Researcher: Which surface of the target, the L25 domain-containing bL25 protein of the large ribosomal subunit from Eubacteriales, does this nanobody cover?

Modeller: An exposed strand that mixes greasy, polar and acidic residues, a neighbouring loop carrying an arginine, and nearby strands that offer a tyrosine, an aspartate and another arginine. All of this is computed, not measured: structures come from a prediction model, and each effect comes from comparing how that model rates the interface of one sequence against another. Whether any of these designs really binds is unknown.

Researcher: These are the two sequences I start from, each numbered straight along its chain, not by an antibody scheme.
Target: MINVLHRDSSKKTKFVRDKGFIPAVIYGRQLEKSIPIEIYKTDFKRFLENNPSNRFVDLSLDGDVKKCLITDVQIDGVRDCILHIDFRLVE
Starting binder: EVKLVESGGGLVQPGGSLRLSCAASGSTSSIVIMGWYRQTPGKQRDLVADILSRGFAKYGDSVKGRFTISRDNTKNTVYLQMNSLKPEDTAVYYCYGNTRSDEDYWGQGTQVTVSS

Computed backbone of the complex, before any changes:
């Protein structure tokens, strides 16, 4: 499980990354609107290292656990850093 | 709509190799996951491997280290390189695609037979 925070989508993603977070989104048919979030970079990298075969992840947002599927990970190939993550809500 | 067409199946001896291809057509920009499942008679389909558009791959435990999935987004094609094949790899292999809106698409299946 990874704790995540709401993201103010009116602010540039550079500010999110400067604080050590990865900008992301939760989307799905169950949602009226996608939910902009941010994830602490170290937490997500640790998840990938410990779960290389698993694309399902539990995200805790506002105390609610959302089961999500990782559907895209945008990487800056030059700096080898994660730029953005797409999470599709499963439930 | 998305259409998936497999090729590359066949008969091979134990320890041999095969390469499967699956070409996607139609609304291919919506596909977020492509991959392969396999099925033997009387059993459910099992994940063999899948891959995201940017190359993050996942493998079933029984094929890890022997099979390699790759994806060519310019051709909308996914490949499965199968090495060190065993008789238990004998199955119908189905191409799988899943869209951003969570729609599943399946190919027609291609038979892989590993036998001496």
């Amino acid at each position: 499980m990874i704790n995540v925070l709401h993201r103010d989508s009116s602010k540039k993603t550079k500010f999110v990354r400067d604080k050590g977070f990865i900008p992301a989104v939760i989307y799905g048919r169950q949602l009226e609107k996608s939910i902009p979030i941010e994830i602490y970079k170290t937490d997500f990298k640790r998840f990938l290292e410990n779960n290389p075969s698993n694309r399902f992840v539990d995200l805790s947002l506002d105390g609610d656990v959302k089961k999500c599927l990782i559907t895209d990970v945008q990487i800056d190939g030059v700096r080898d850093c994660i730029l953005h993550i797409d999470f599709r809500l499963v439930e | 709509e998305v259409k998936l067409v497999e090729s590359g199946g066949g008969l091979v001896q134990p320890g041999g190799s095969l390469r499967l291809s699956c070409a996607a057509s139609g609304s291919t920009s919506s596909i977020v996951i492509m991959g392969w499942y396999r099925q033997t008679p009387g059993k459910q389909r099992d994940l063999v491997a899948d891959i995201l558009s940017r190359g993050f791959a996942k493998y079933g435990d029984s094929v890890k280290g022997r099979f390699t999935i790759s994806r060519d987004n310019t051709k909308n094609t996914v490949y499965l390189q199968m090495n060190s094949l065993k008789p238990e790899d004998t199955a119908v292999y189905y191409c799988y695609g899943n869209t951003r809106s969570d729609e599943d698409y399946w190919g027609q299946g291609t038979q892989v037979t590993v036998s001496s």

Modeller: In the starting model, the second binding loop (CDR2) does most of the work. Binder Leu52 lies on target Arg55, Ile70 and Thr71, while binder Asp50 and Arg54 pair with target Arg55 and Asp72. The third loop (CDR3) holds target Tyr27, Asp86 and Arg88. This is the first parent sequence.

Researcher: Step 1 joins p.Val32Ile in the first loop (CDR1), where valine touches target Thr71, with p.Leu52Phe in CDR2. Would the pair leave the binder binding the target any differently from the parent sequence?

Modeller: Yes, much more weakly, by prediction, so the parent stays. The model finds no reliable placement for either new side chain. Both are larger than what they replace, so crowding is a plausible cause, but the two changes can't be separated.

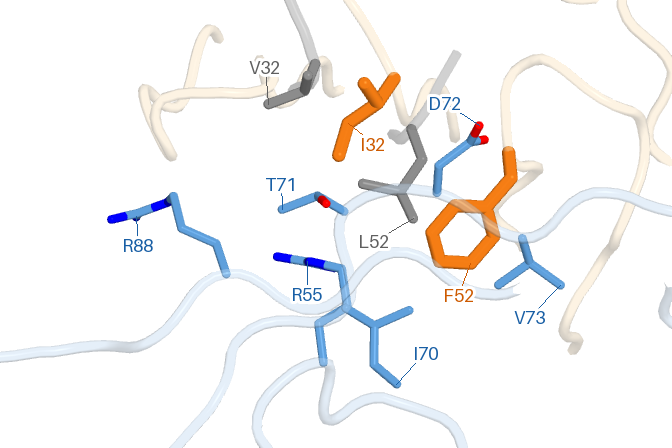
Step 1, p.Val32Ile and p.Leu52Phe near target Arg55, Ile70, Thr71, Asp72, Val73 and Arg88; old side chains are gray, new ones orange and target residues blue. Only one of the repeated predictions is pictured each time, with dashes for its possible hydrogen bonds; the text counts only contacts that most of the models share.

Researcher: Step 2 is p.Arg100Lys in CDR3. The arginine rests on target Tyr27 and forms a salt bridge with target Asp86. Does lysine strengthen the binding?

Modeller: No, binding is predicted to get weaker, and the parent is kept. No dependable contacts can be read for the lysine. It keeps the positive charge, so charge alone is probably not enough here; arginine's larger, flatter head group may matter.

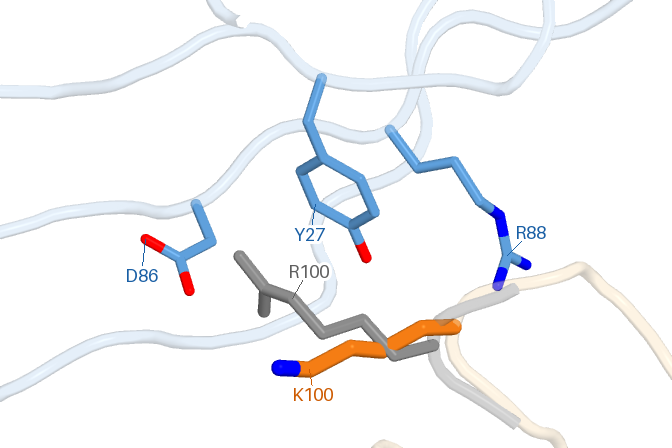
Step 2, p.Arg100Lys, with target Tyr27, Asp86 and Arg88.

Researcher: Step 3 is p.Asp50Trp, at the start of CDR2, where the aspartate forms a salt bridge with target Arg55. What would you expect if it were applied and tested against the target?

Modeller: Expect much weaker binding, on the model's evidence; the parent is unchanged. The tryptophan has no trustworthy position. It is bulky and uncharged, so it can't replace the acid's pairing with target Arg55, which probably contributes to the loss.

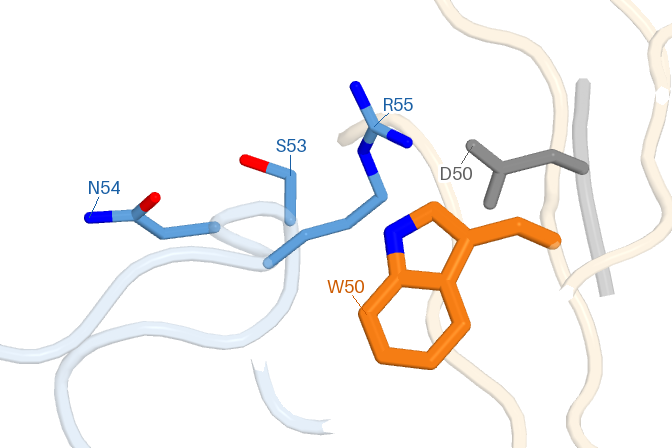
Step 3, p.Asp50Trp, with target Ser53, Asn54 and Arg55.

Researcher: Step 4 combines p.Ser53Glu in CDR2 with p.Asp102Pro in CDR3. Binder Ser53 only grazes target Asp72, while Asp102 packs against target Arg88 and pairs with its charge. How does the binder then compare with the parent sequence?

Modeller: It is predicted to bind far worse, and the parent stands. Neither new residue can be placed with confidence. Glutamate would bring a negative charge towards target Asp72, and proline can't pair with target Arg88. Either could hurt, and this step doesn't say which does.

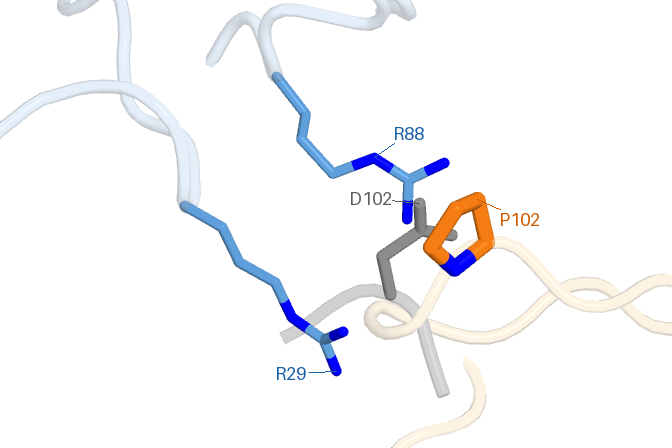
Step 4, showing p.Asp102Pro with target Arg29 and Arg88.

Researcher: Step 5 is p.Ile51Trp in CDR2. The isoleucine makes only slight contact with target Arg55. What's the likely effect?

Modeller: Likely a large loss in predicted binding, so the parent remains. The model gives no clear view of the tryptophan's contacts. Its much greater size is the obvious suspect, even at a position that touches the target so little.

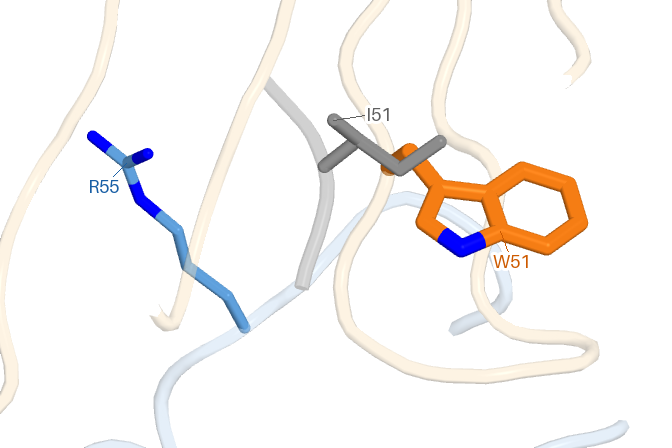
Step 5, p.Ile51Trp, with target Arg55.

Researcher: Step 6 pairs p.Arg54Tyr in CDR2 with p.Asp102Asn in CDR3. Arg54 has a salt bridge with target Asp72 and packs on target Gln74; Asp102 has its salt bridge and packing with target Arg88. Would this leave the binding any different?

Modeller: Yes, much stronger, according to the prediction, and this double change becomes the parent sequence. Tyr54 now packs along target Ile70, Thr71, Asp72 and Val73, and its side chain hydrogen-bonds to the backbone of Ile70. Asn102 keeps its packing on target Arg88 and hydrogen-bonds to it. Binder Ser53 also gains hydrogen bonds to target Thr71 and Asp72. Two salt bridges are gone, so the broad aromatic contact probably compensates, though the gain belongs to the pair.

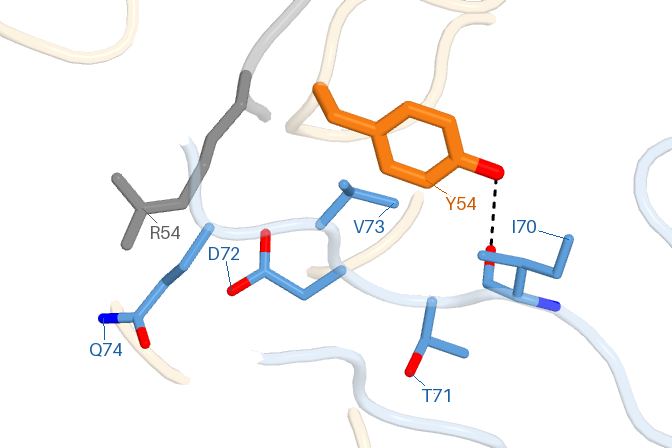
Step 6, showing p.Arg54Tyr with target Ile70, Thr71, Asp72, Val73 and Gln74.

Researcher: Step 7 makes two more changes in CDR2, p.Phe56Val and p.Lys58Phe. Phe56 packs on target Ser53, Asn54 and Arg55, with a backbone hydrogen bond to Arg55. Lys58 packs on that same arginine, positive beside positive. Do the changes strengthen the binding?

Modeller: Yes, binding is predicted to strengthen, and the pair is carried forward. The binder shifts on the target. Val56 moves onto target Val73, Phe58 packs on target Leu48, Asn54 and Arg55, and binder Leu52 now covers target Ile70, Thr71 and Asp72. Removing the like charge beside target Arg55 probably helps, but the two changes were not tested apart.

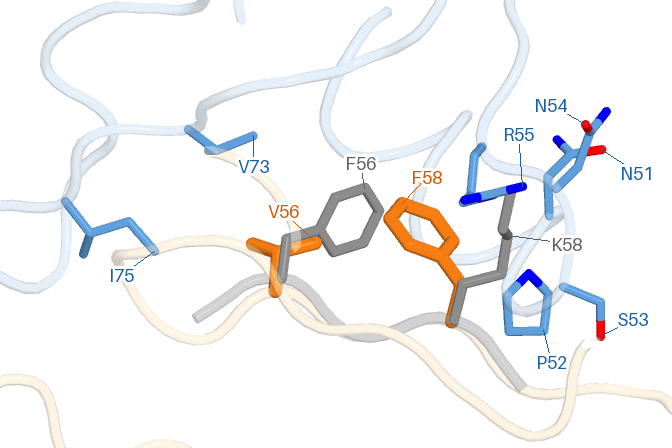
Step 7, p.Phe56Val and p.Lys58Phe, with the old binder laid onto the new pose beside target Asn51, Pro52, Ser53, Asn54, Arg55, Val73 and Ile75.

Researcher: Step 8 alters two of those packing residues: p.Leu52Gln, on target Ile70, Thr71 and Asp72, and p.Phe58Leu, on target Leu48, Asn54 and Arg55. What would you expect?

Modeller: Expect far weaker binding, as modelled; the parent holds. No settled contacts emerge for either residue. Glutamine is polar where leucine was greasy, and leucine lacks phenylalanine's ring, so both may cost something.

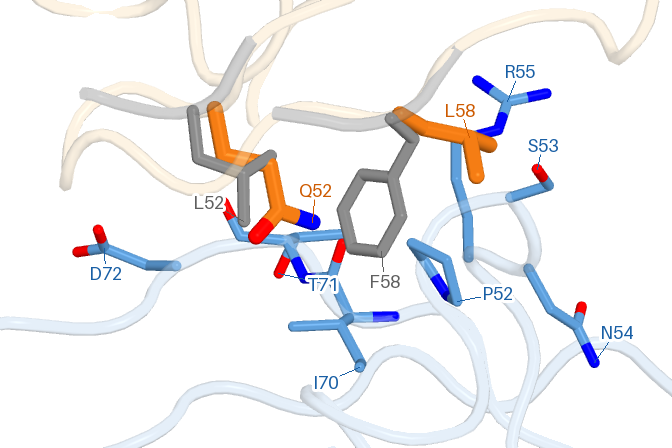
Step 8, p.Leu52Gln and p.Phe58Leu, laid onto the earlier design's pose beside target Pro52, Ser53, Asn54, Arg55, Ile70, Thr71 and Asp72.

Researcher: Step 9 is p.Leu52Ile alone, so the same three target contacts are at stake. Following it, how does the binder compare with the parent sequence?

Modeller: Much worse, in the prediction, and the parent is retained. Ile52 just brushes target Ile70. Nearby, Asp50 loses its packing on target Arg55, Tyr54 leaves Gln74 and Val56 leaves Val73. The two side chains are equally greasy and equal in size, so their different shape is the likely reason.

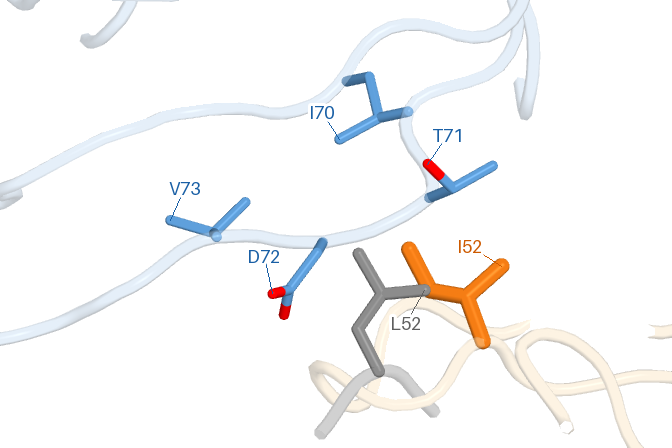
Step 9, p.Leu52Ile, with target Ile70, Thr71, Asp72 and Val73.

Researcher: Step 10 is p.Val56Ala in CDR2, where the valine packs on target Val73. What's the likely effect?

Modeller: Likely a loss in predicted binding, so the parent is not replaced. Ala56 keeps no lasting contact with the target, and the pose shifts: binder Leu52 leaves target Ile70 and Thr71 for Arg55, while Tyr54 moves onto Ile70. Alanine is probably too small to hold this spot.

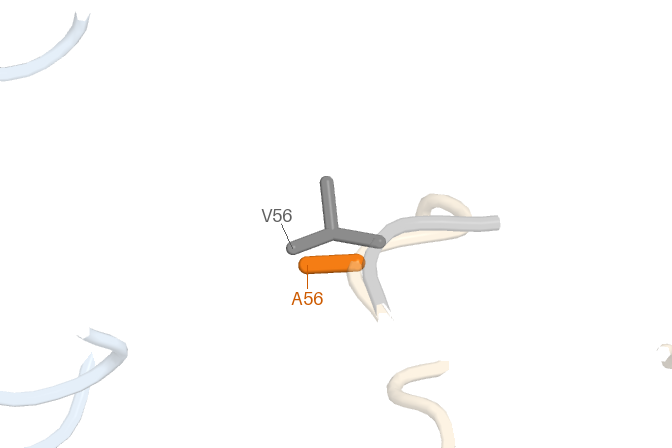
Step 10, p.Val56Ala, with the old binder laid onto the new pose and no target residue close enough to be drawn.

Researcher: Step 11 is p.Tyr59Pro, at the end of CDR2. Tyr59 touches the target through a backbone hydrogen bond to target Ser53. Would proline leave the binding any different?

Modeller: Yes, stronger, by prediction, and proline joins the parent sequence. The backbone hydrogen bond to target Ser53 survives, and binder Tyr54 gains packing on target Asp72. That small difference doesn't really explain the improvement.

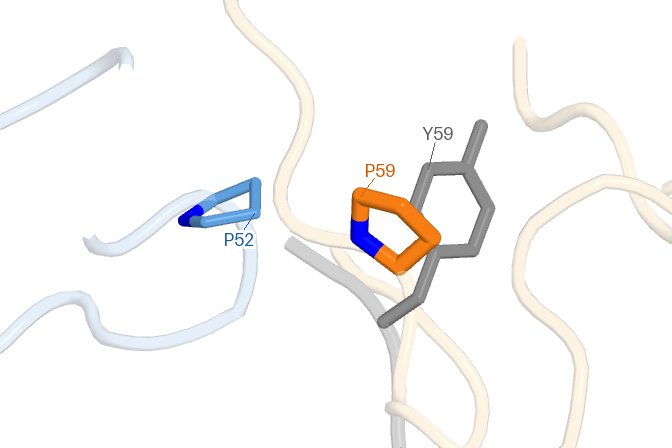
Step 11, p.Tyr59Pro, with target Pro52.

Researcher: Step 12 combines p.Pro59Ala, at the residue with that backbone hydrogen bond, and p.Arg100Ile in CDR3. Arg100 packs on target Tyr27, has a salt bridge with Asp86 and a backbone hydrogen bond to Arg88. Does this strengthen the binding?

Modeller: No, it is predicted to become far weaker, and the parent stays in place. The contacts of both new residues are unresolved. Isoleucine carries no charge to pair with target Asp86, a likely part of the loss, but the alanine's share is unknown.

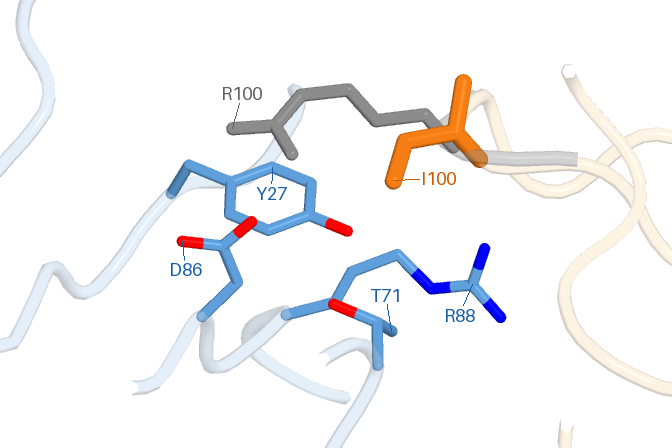
Step 12, showing p.Arg100Ile with target Tyr27, Thr71, Asp86 and Arg88.

Researcher: Step 13 returns to CDR2 with p.Leu52Thr. The leucine still packs on target Ile70, Thr71 and Asp72. What would you expect?

Modeller: Expect much weaker binding, if the model is right; the parent is kept. Thr52 still reaches target Thr71 and Asp72 but loses Ile70. Binder Phe58 swings towards Ile70 and gives up target Leu48 and Ser53. Threonine is smaller and more polar than leucine, which probably leaves the greasy contact unfilled.

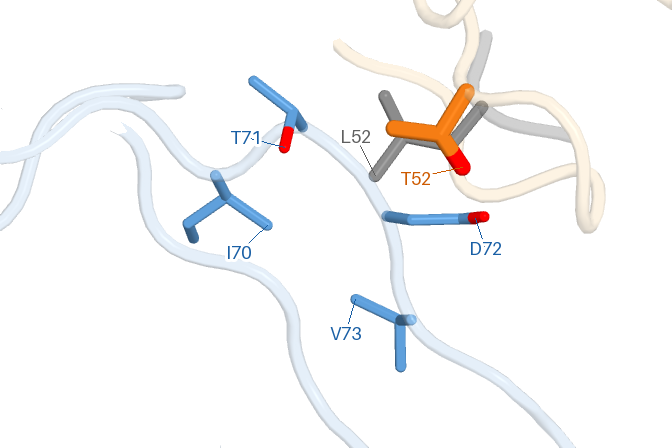
Step 13, p.Leu52Thr, with target Ile70, Thr71, Asp72 and Val73.

Researcher: Step 14 is p.Ser53Ala in CDR2, where the serine sits at the margin of target Asp72. How does the result compare with the parent sequence?

Modeller: It is predicted to bind comparably, so the parent is left as it is. Ala53 has the same marginal contact with target Asp72. The serine's hydroxyl apparently adds little in this pose.

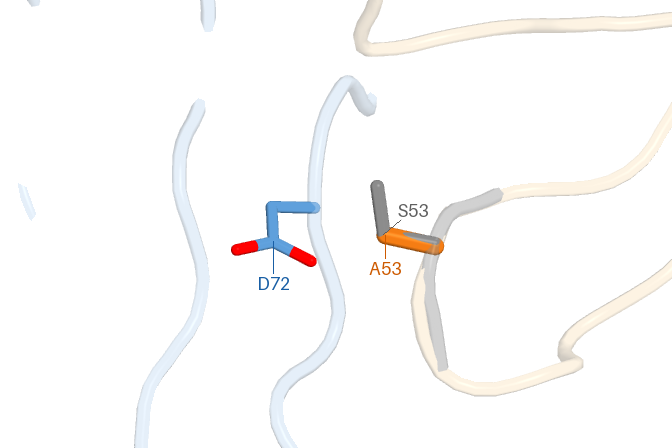
Step 14, p.Ser53Ala, with target Asp72.

Researcher: Step 15 puts p.Ser53Arg, again facing target Asp72, together with p.Phe58Asn. Phe58 packs on target Leu48, Ser53, Asn54 and Arg55. What's the likely effect?

Modeller: Likely a large loss in predicted binding, and the parent is unchanged. Arg53 does form a salt bridge with target Asp72, but Asn58 scarcely reaches Arg55. The pose shifts, with binder Leu52 trading target Ile70 for Arg55. Asparagine is small and polar, so losing the aromatic packing probably outweighs the new charge pair, though the changes came together.

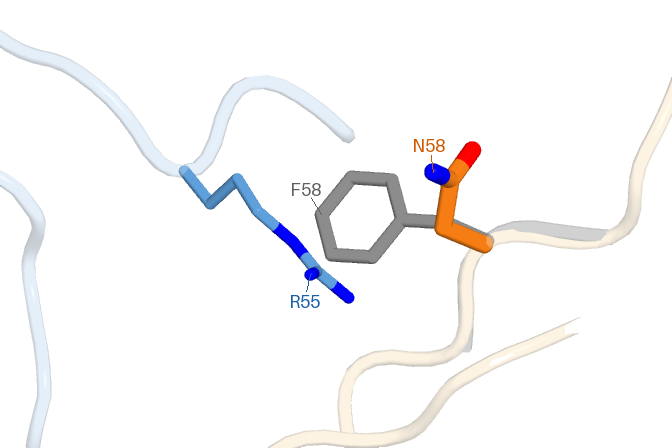
Step 15, showing p.Phe58Asn with the old binder laid onto the new pose beside target Arg55.

Researcher: Step 16 changes two central CDR2 residues: p.Leu52Lys, on target Ile70, Thr71 and Asp72, and p.Tyr54Thr, on target Asp72, Val73, Gln74 and Ile75. Would the binding differ?

Modeller: Yes, it is expected to be much weaker, so the parent persists. The model can't place either side chain firmly. Lysine puts a charge where a greasy residue sat, and threonine is too small to cover what tyrosine did; both probably count.

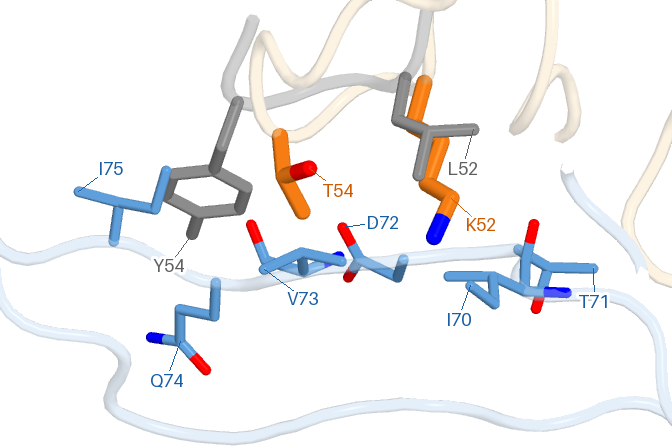
Step 16, p.Leu52Lys and p.Tyr54Thr, laid onto the earlier design's pose beside target Ile70, Thr71, Asp72, Val73, Gln74 and Ile75.

Researcher: Step 17 is p.Leu52Met, a greasy replacement facing the same three target residues. Does it strengthen the binding?

Modeller: No, the prediction is much weaker binding, and the parent survives. Met52 packs on target Arg55 instead of the original trio. Tyr54 moves onto target Ile70 and Thr71 and loses Gln74, and binder Ile33 loses target Leu69. Methionine's longer, more flexible chain may not hold leucine's place.

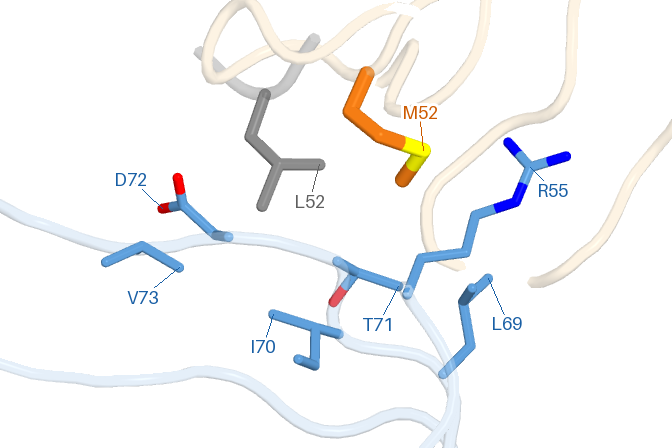
Step 17, p.Leu52Met, with target Arg55, Leu69, Ile70, Thr71, Asp72 and Val73.

Researcher: Step 18 is p.Phe58Tyr, which keeps the ring at the residue packed on target Leu48, Ser53, Asn54 and Arg55. What would you expect?

Modeller: Expect far weaker binding, in the model's view; the parent is retained. Tyr58 has only a faint contact with target Arg55. The pose shifts, taking binder Leu52 off target Ile70 and onto Arg55. The added hydroxyl makes the ring larger and more polar, which probably suits this packed spot poorly.

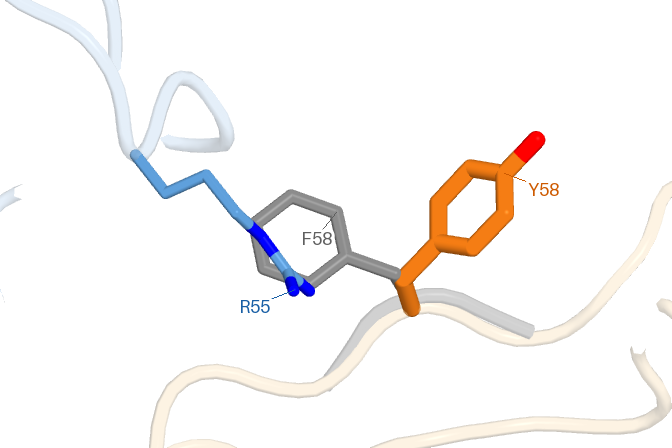
Step 18, p.Phe58Tyr, with the old binder laid onto the new pose beside target Arg55.

Researcher: Which sequence is the overall best, then?

Modeller: The parent left by step 11, with p.Arg54Tyr, p.Phe56Val, p.Lys58Phe, p.Tyr59Pro and p.Asp102Asn. It is predicted to bind far more strongly than the starting binder.
Final binder: EVKLVESGGGLVQPGGSLRLSCAASGSTSSIVIMGWYRQTPGKQRDLVADILSYGVAFPGDSVKGRFTISRDNTKNTVYLQMNSLKPEDTAVYYCYGNTRSNEDYWGQGTQVTVSS

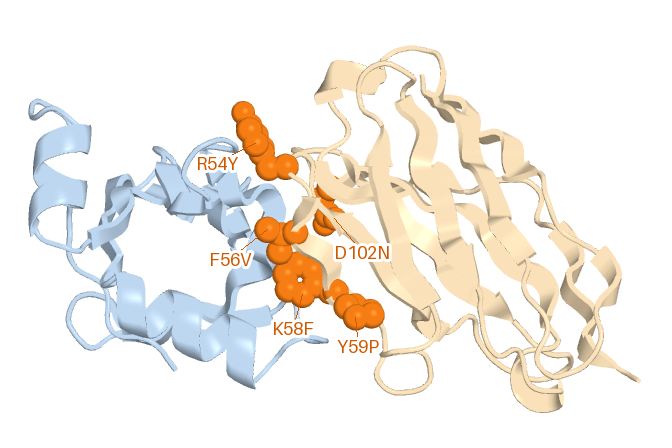
The whole final complex, with the target pale blue, the binder pale orange and the side chains that differ from the start as orange spheres.

Researcher: What does this target want from a binder?

Modeller: The predictions favor a closely fitted CDR2. Position 52 wants leucine, against target Ile70, Thr71 and Asp72: isoleucine, threonine and methionine each fail alone, and phenylalanine, glutamine and lysine fail in pairs. Position 58 wants phenylalanine, against target Leu48 and the loop from Ser53 to Arg55. Tyrosine alone is much worse there, and leucine and asparagine lose in pairs.

Researcher: And the residues around them?

Modeller: Position 54 appears to want tyrosine's broad ring along target Asp72 to Ile75, though it was only ever changed with a partner. Position 56 favors valine on target Val73 over alanine; its advantage over phenylalanine came in a pair. Proline at 59 helps for reasons the contacts don't show. Position 53 tolerates serine or alanine. Aspartate at 50 should stay, to pair with target Arg55.

Researcher: What about CDR3, and what should be avoided?

Modeller: Keep arginine at 100 for target Tyr27 and Asp86, since even lysine is predicted to be worse. Asparagine at 102 serves target Arg88 in the best design, but its own share is untested. Avoid tryptophan at 50 or 51, polar or charged residues at 52, and a positive charge at 58 beside target Arg55. Be wary, too, of changes that drag Leu52 off target Ile70 and onto Arg55: from step 10 onward, each shift of that kind came with weaker predicted binding.